Fitting a minibinder to a DNA ligase D phosphoesterase domain protein

A binder at this site had to cover oily side chains while accommodating the acids and hydroxyl groups scattered among them. The surface, part helix and part strand, belonged to a DNA ligase D 3'-phosphoesterase domain-containing protein from Planctomycetota. All structures and binding effects described here were computed, and none was measured.

Target sequence: MTCGDQLSREFFMAINKIQKQFVISRHTTSDGVHWDLMLDMDAVLWTWRLNSPPAEIKNGPITAERIGDHPLRFLTYEGPVQNNTGQVKIADKGIYSLYEQTDNSLLIDVRGEILKGQFIFSKTERSLWKVTAL

Starting minibinder: SVLAQASRFVRQLHRMFVNGVTREEFEQTEREVRRFLRENSGDRAAILAKGLLEKIMALIRAQLQ

Here is the predicted structure of the unmutated complex.
């Protein structure tokens, strides 16, 4: 449905022209690998921790953990973190537009190098969220 | 306007998906959305919104089964 995806993108552009940056960073430590999806929310990056790489997010609902906000420098940062005990590399980046935000959810359009399309982020409990591809 | 009404339906359906909804409430909204799309089938705003509206409605139906 490539045609339907284009129309949905055009709809979002017709009602909301504000586009902001997002990044997905791959964190490698001695304990393993995880991904942090970060949305630019002007003063900070709203951050969700994922156990799935960007290419798998669109394959259906995934669980994400809402974690502490990150400073804006992480939009472009690659390198050591946590006193040289971890490494960060950018796994995906691009722009998103926020169509709807409630206390417990976001509806966004994402245009990354890998992650593309419309997604609902919805809080399920405390720090746990669900990311659903449309 | 047609664009404004399409936007209101998208927001309404998004909130129904996130918060949950009874089958009866969803089915009434679905009928209203279908009527809106039918009555405005030539309007660019309705054409642009149709896929998104249908995708969210499908997600809500899956929740209700």
């Amino acid at each position: 449905m490539t045609c339907g995806d284009q129309l949905s993108r055009e709809f979002f552009m017709a009602i909301n022209k504000i586009q902001k940056q997002f990044v997905i960073s791959r964190h490698t430590t001695s304990d393993g690998v995880h991904w942090d999806l970060m949305l630019d929310m002007d003063a900070v990056l709203w951050t969700w921790r994922l156990n799935s790489p960007p290419a798998e997010i669109k394959n259906g609902p995934i669980t994400a953990e809402r974690i502490g906000d990150h400073p804006l420098r992480f939009l472009t940062y690659e390198g050591p973190v946590q006193n040289n005990t971890g490494q960060v590399k950018i796994a995906d980046k691009g722009i998103y537009s926020l169509y709807e935000q409630t206390d417990n959810s976001l509806l966004i359009d994402v245009r990354g190098e890998i992650l593309k399309g419309q997604f609902i982020f919805s809080k399920t409990e405390r720090s746990l969220w669900k990311v659903t591809a449309l | 306007s047609v664009l404004a009404q399409a936007s209101r339906f998208v927001r309404q359906l998004h909130r129904m998906f996130v918060n949950g909804v009874t089958r009866e409430e969803f089915e009434q909204t679905e009928r209203e959305v279908r009527r809106f799309l039918r009555e405005n089938s030539g309007d660019r705003a309705a054409i642009l919104a149709k896929g998104l509206l249908e995708k969210i409605m499908a997600l809500i139906r899956a929740q209700l089964q």

The 65-residue binder met the target with its first and third helices. Each trial made one replacement in the parent, the best design so far, and was carried forward only if predicted binding improved.

Trial 1. Leu3 to Ala shortened a first-helix side chain that lay against the target's Phe11, Ala14 and Ile15. Predicted affinity was about the same. Alanine made no steady contact, which suggested that this leucine was dispensable.

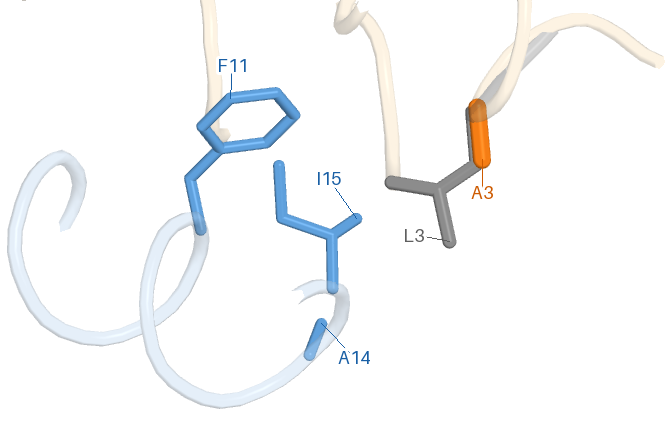
Leu3 to Ala, with the old side chain gray, the new one orange, and target Phe11, Ala14 and Ile15 blue. The close-ups each come from a single predicted structure, whose polar contacts are dashed; some don't hold up in repeat predictions, and the text doesn't count them.

Trial 2. Val10 to Met lengthened a first-helix residue touching target Phe11 and Tyr99. The calculation had no clear preference. Methionine kept both partners, its flexible chain apparently fitting without adding much.

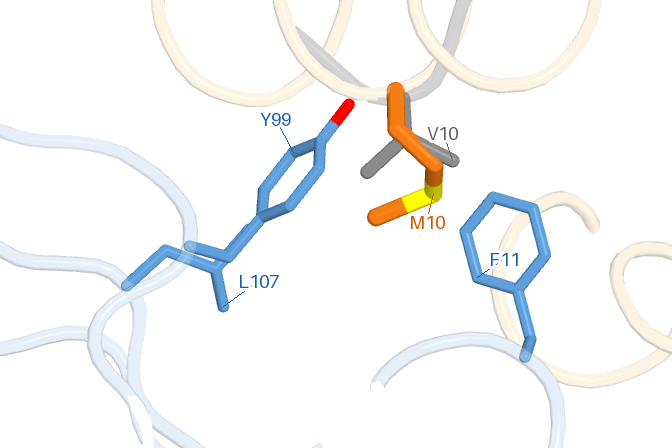
Val10 to Met beside target Phe11, Tyr99 and Leu107.

Trial 3. His14 to Phe changed a first-helix ring that contacted Glu100, Leu107 and Ile120 on the target's strands and hydrogen-bonded to its Ser105. Predicted affinity rose, and this design became the parent. Phenylalanine gave up the hydrogen bond but touched the same residues plus Leu106. A nonpolar ring probably suited this leucine and isoleucine surface better.

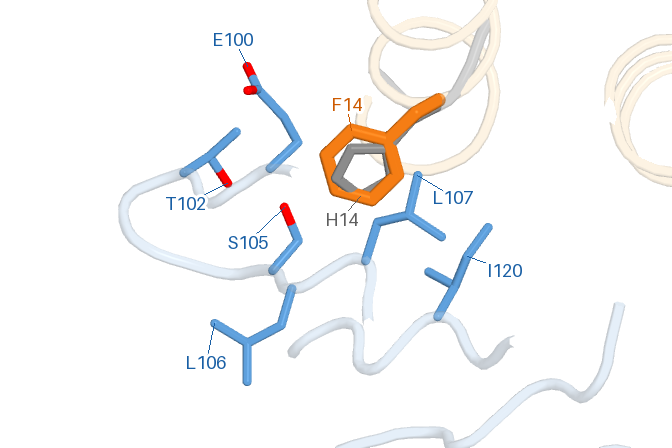
His14 to Phe among target Glu100, Ser105, Leu106, Leu107 and Ile120.

Trial 4. Val18 to Ala trimmed a residue one turn further along, resting on target Ser105 and Ser122. Predicted binding was weaker. Alanine only grazed Ser105, so valine's branches probably supplied useful packing, even against polar neighbours.

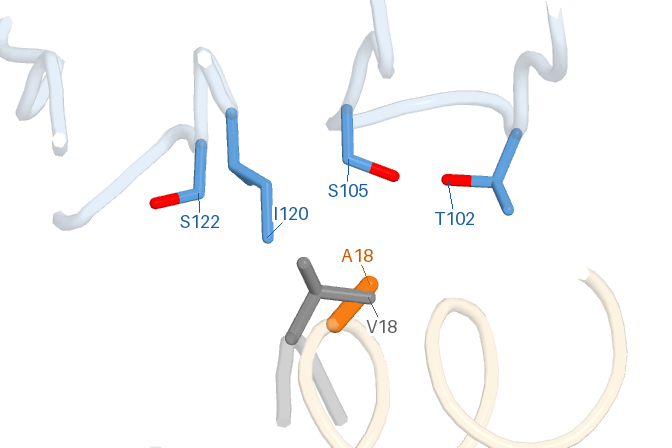
Val18 to Ala near target Ser105 and Ser122.

Trial 5. Ser7 to Asp put an acid in the first helix, where serine hydrogen-bonded to target Tyr99 through both side chain and backbone. The calculation favored it, and Asp7 joined Phe14 in the parent. Aspartate kept a side-chain bond to Tyr99, lost the backbone one and touched target Ile15, while binder Arg11 gained a hydrogen bond to Tyr99's backbone. The carboxylate may have been a better acceptor for the tyrosine hydroxyl.

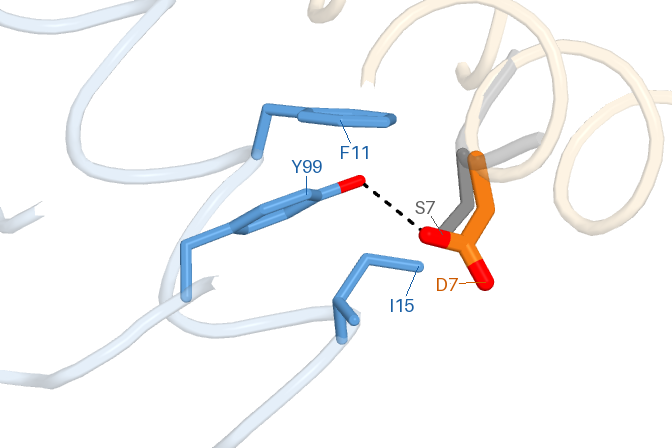
Ser7 to Asp with target Phe11, Ile15 and Tyr99.

Trial 6. Leu52 to Tyr enlarged a third-helix residue nestled against target Phe11 and Phe12. Predicted affinity fell sharply. Tyrosine kept both and reached target Ser8, Gln118 and Leu134, but binder Val18 parted from target Ser122, and binder Leu59 from Leu134. The bulky ring may have disturbed the fit of both helices.

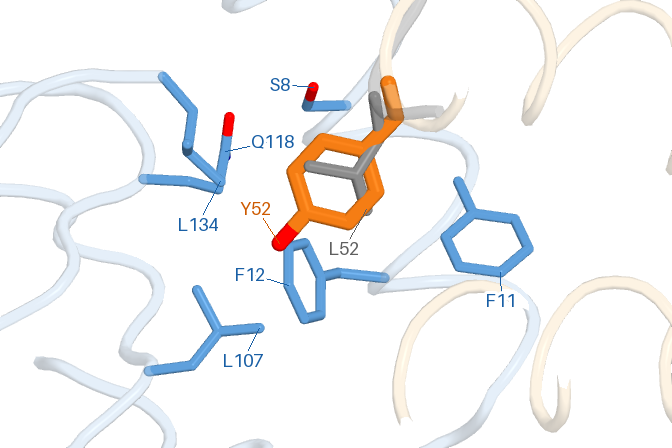
Leu52 to Tyr among target Ser8, Phe11, Phe12, Gln118 and Leu134.

Trial 7. Gly51 to Tyr added a ring at the adjacent position, where glycine only brushed target Ser8. Predicted binding hardly moved. Tyrosine met Gly4 near the start of the target chain, which probably offered little surface to bury.

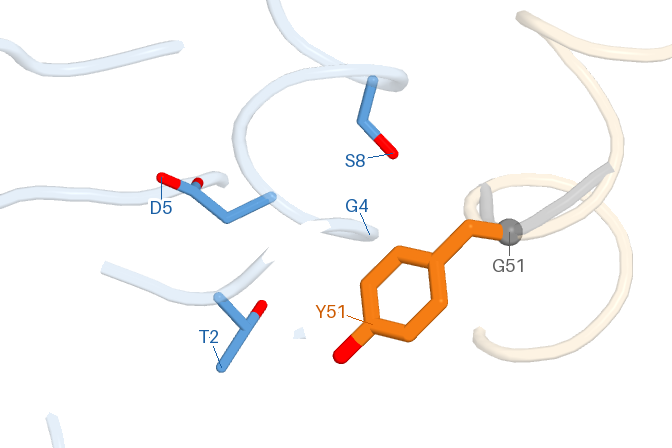
Gly51 to Tyr near target Gly4, Asp5 and Ser8.

Trial 8. Phe17 to Leu removed a first-helix ring that leaned on target Ile120. The calculation disfavored the replacement. Leucine scarcely reached Ile120, and binder Val18, Ile56 and Leu59 lost contacts, although binder Lys55 gained a hydrogen bond to the backbone of target Leu134. The ring's reach seemed to help seat this end of the binder.

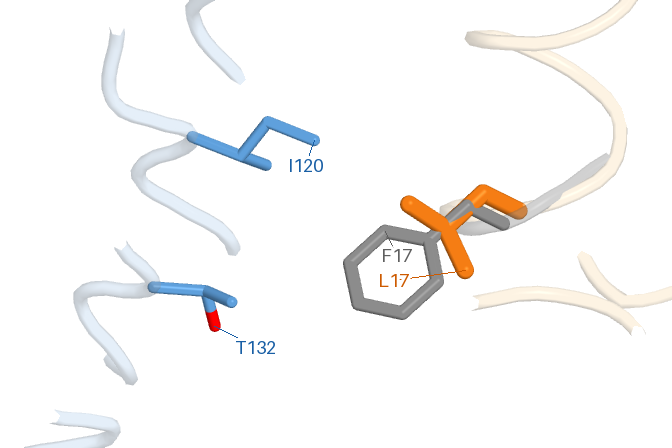
Phe17 to Leu beside target Ile120 and Thr132.

Trial 9. Ala49 to Val added bulk where the third helix met target Phe11. Predicted affinity held roughly level. Valine still touched the ring, and binder Lys55 regained a salt bridge to target Asp5 seen in the starting design, with no evident benefit.

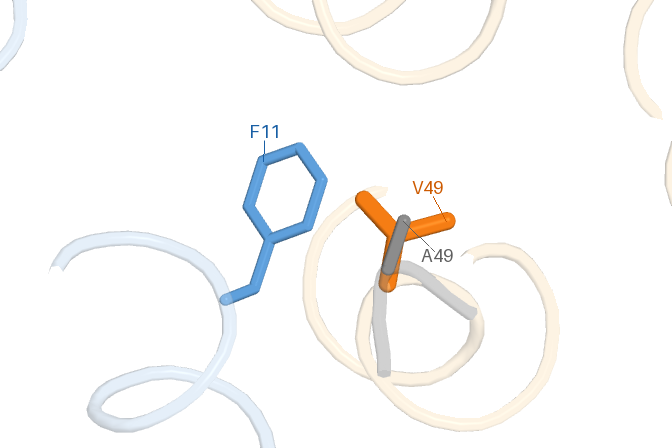
Ala49 to Val against target Phe11.

Trial 10. Phe14 to Gln put a flexible amide in place of the ring spanning target Glu100, Ser105, Leu106, Leu107 and Ile120. Predicted binding was much weaker. Glutamine hydrogen-bonded to Ser105, as histidine had, but lost Leu106 and Ile120, and binder Arg11 lost its bond to target Tyr99's backbone. The polar contact apparently could not repay the missing nonpolar coverage.

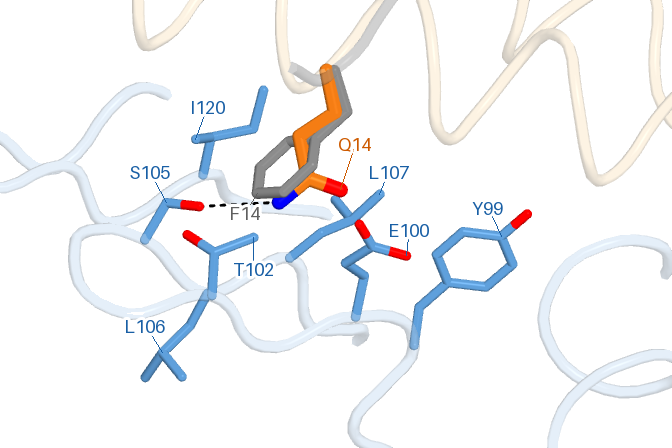
Phe14 to Gln among target Glu100, Ser105, Leu107 and Ile120.

Trial 11. Arg44 to Lys changed the third-helix residue that formed a salt bridge with target Glu10. The calculation rated the two designs about equally. Lysine found no lasting partner, so the bridge was probably worth little, as is common when water competes for the charges.

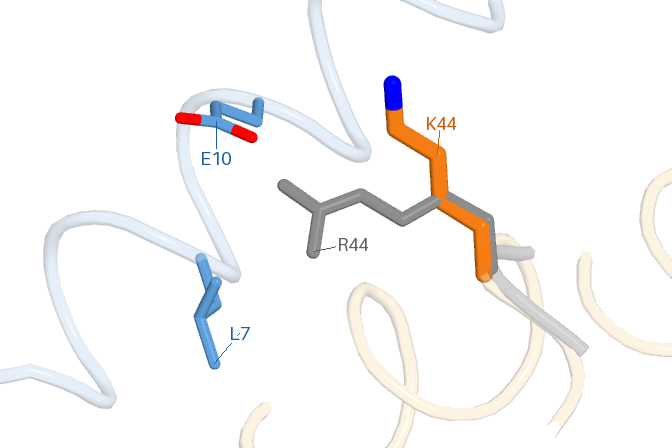
Arg44 to Lys near target Leu7 and Glu10.

Trial 12. Ala49 to Ser added a hydroxyl to the methyl group touching target Phe11. Predicted affinity was essentially unchanged. Serine kept the contact, as valine had, suggesting tolerance for small side chains of either polarity.

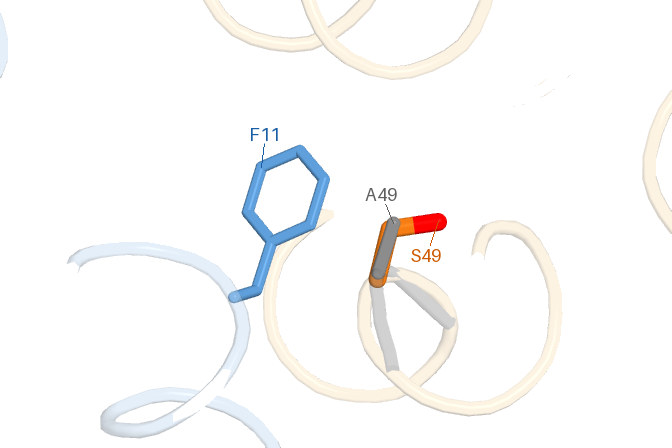
Ala49 to Ser against target Phe11.

Trial 13. Arg44 to Asn exchanged the charged partner of target Glu10 for a short, neutral amide. Predicted binding stayed close to the parent's. Asparagine made no steady contact, implying that even the positive charge was optional.

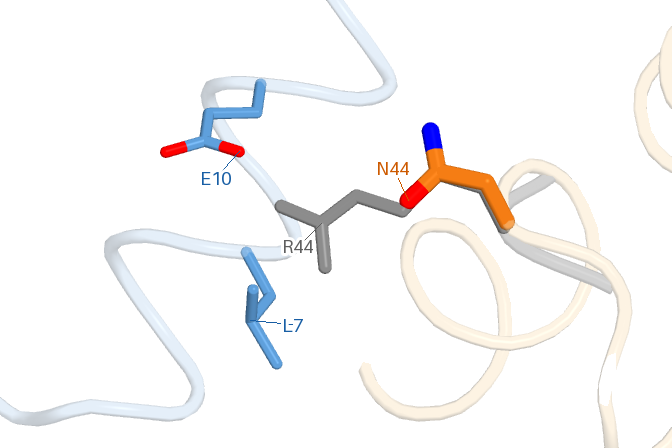
Arg44 to Asn near target Leu7 and Glu10.

Trial 14. Leu48 to Gln placed a polar group where the third helix covered target Leu7, Glu10 and Phe11. The calculation neither favored nor disfavored it. Glutamine lost Leu7, kept the others and hydrogen-bonded to Glu10, while binder Lys55 paired with target Asp5. These polar gains may have balanced the lost packing.

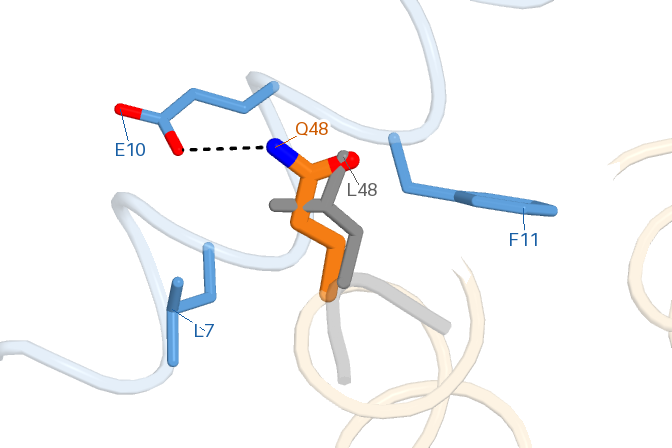
Leu48 to Gln with target Leu7, Glu10 and Phe11.

Trial 15. Phe14 to Leu swapped the ring lying across the target's strands, around Leu107, for a smaller, branched hydrocarbon. Predicted affinity fell, though less than with glutamine. Leucine retained target Glu100, Leu107 and Ile120 but missed Ser105 and Leu106. Oiliness seemed to explain only part of phenylalanine's advantage, with its broad, flat shape also contributing.

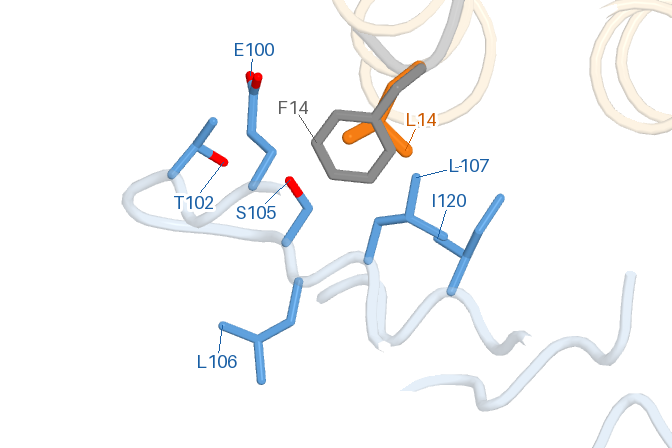
Phe14 to Leu among target Ser105, Leu106, Leu107 and Ile120.

Trial 16. Val10 to Phe introduced a ring where valine contacted target Phe11 and Tyr99. Predicted binding weakened. The ring kept Tyr99 but traded Phe11 for target Phe12 and Leu107, and binder Arg11, Phe14 and Val18 all lost contacts with the strands. Unlike pliable methionine, the rigid ring may have nudged the first helix out of position.

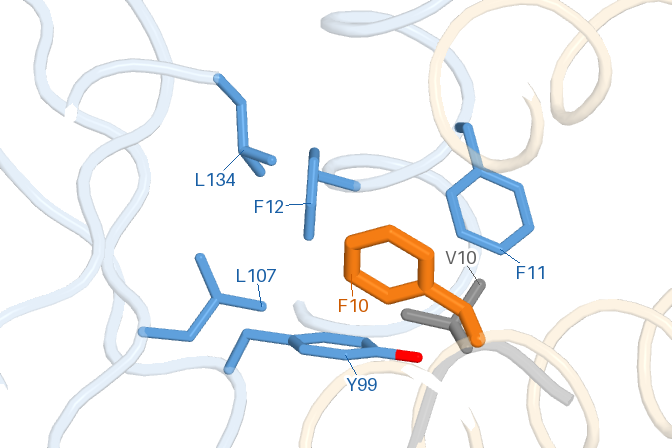
Val10 to Phe among target Phe11, Phe12, Tyr99 and Leu107.

Trial 17. Leu52 to Arg brought a charge to the position beside target Phe11 and Phe12. It was disfavored by the calculation. Arginine left both rings, hydrogen-bonded to target Ser8 and Gln118 and touched Leu134, which binder Leu59 no longer reached. As with tyrosine, a longer, polar-tipped side chain seemed a poorer fit than compact leucine.

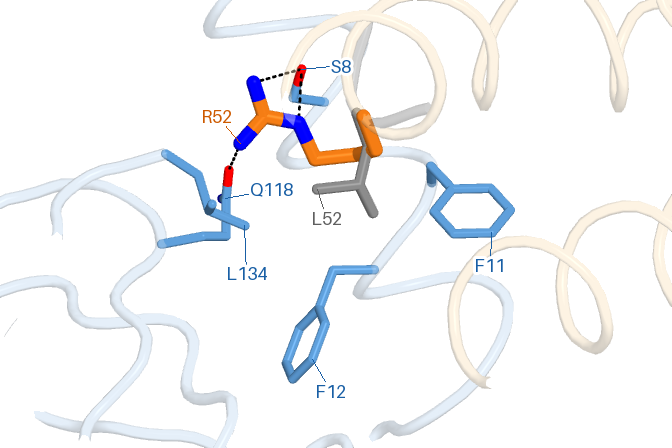
Leu52 to Arg among target Ser8, Phe11, Phe12, Gln118 and Leu134.

Trial 18. Lys55 to Arg altered a third-helix side chain lying along target Leu134. Predicted affinity showed little change. Arginine kept that contact and added hydrogen bonds to target Ser8 and Gln118, which perhaps only replaced bonds to water.

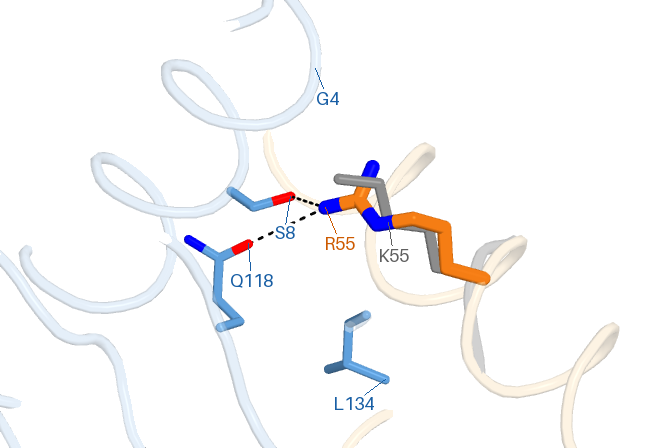
Lys55 to Arg with target Ser8, Gln118 and Leu134.

The best design was the parent established in trial 5, carrying His14 to Phe and Ser7 to Asp. Its predicted binding was much stronger than the starting design's, and its interface was modelled with confidence.

Final sequence: SVLAQADRFVRQLFRMFVNGVTREEFEQTEREVRRFLRENSGDRAAILAKGLLEKIMALIRAQLQ

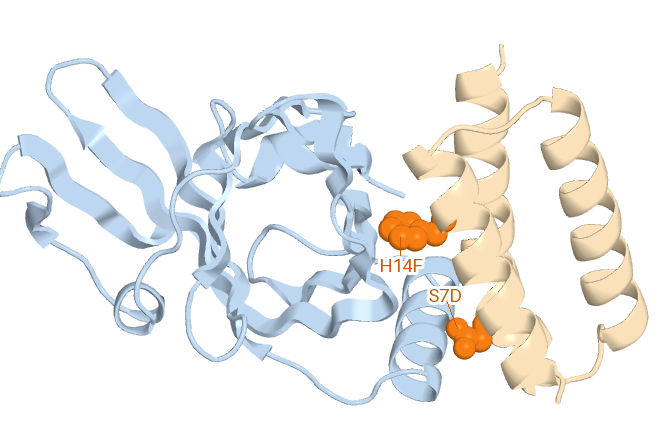
The final complex, with the target pale blue, the binder pale orange, and binder Asp7 and Phe14 as orange spheres.

The predictions favored a binder whose first helix laid aromatic rings on the target's strands: phenylalanine at position 14 over Leu107 and Ile120, and another at 17 reaching Ile120. They also preferred valine to alanine at binder position 18, and aspartate to serine at 7, facing target Tyr99. On the third helix, they favored compact, nonpolar Leu52 against target Phe11 and Phe12. Binder positions 3, 44, 48, 49, 51 and 55 tolerated the replacements tried, without gain.

The calculation argued against shrinking binder residues 14, 17 or 18, placing a rigid ring at 10, or putting a long, polar-tipped side chain at 52. At 14 and 52, trading nonpolar coverage for hydrogen bonds lowered predicted affinity.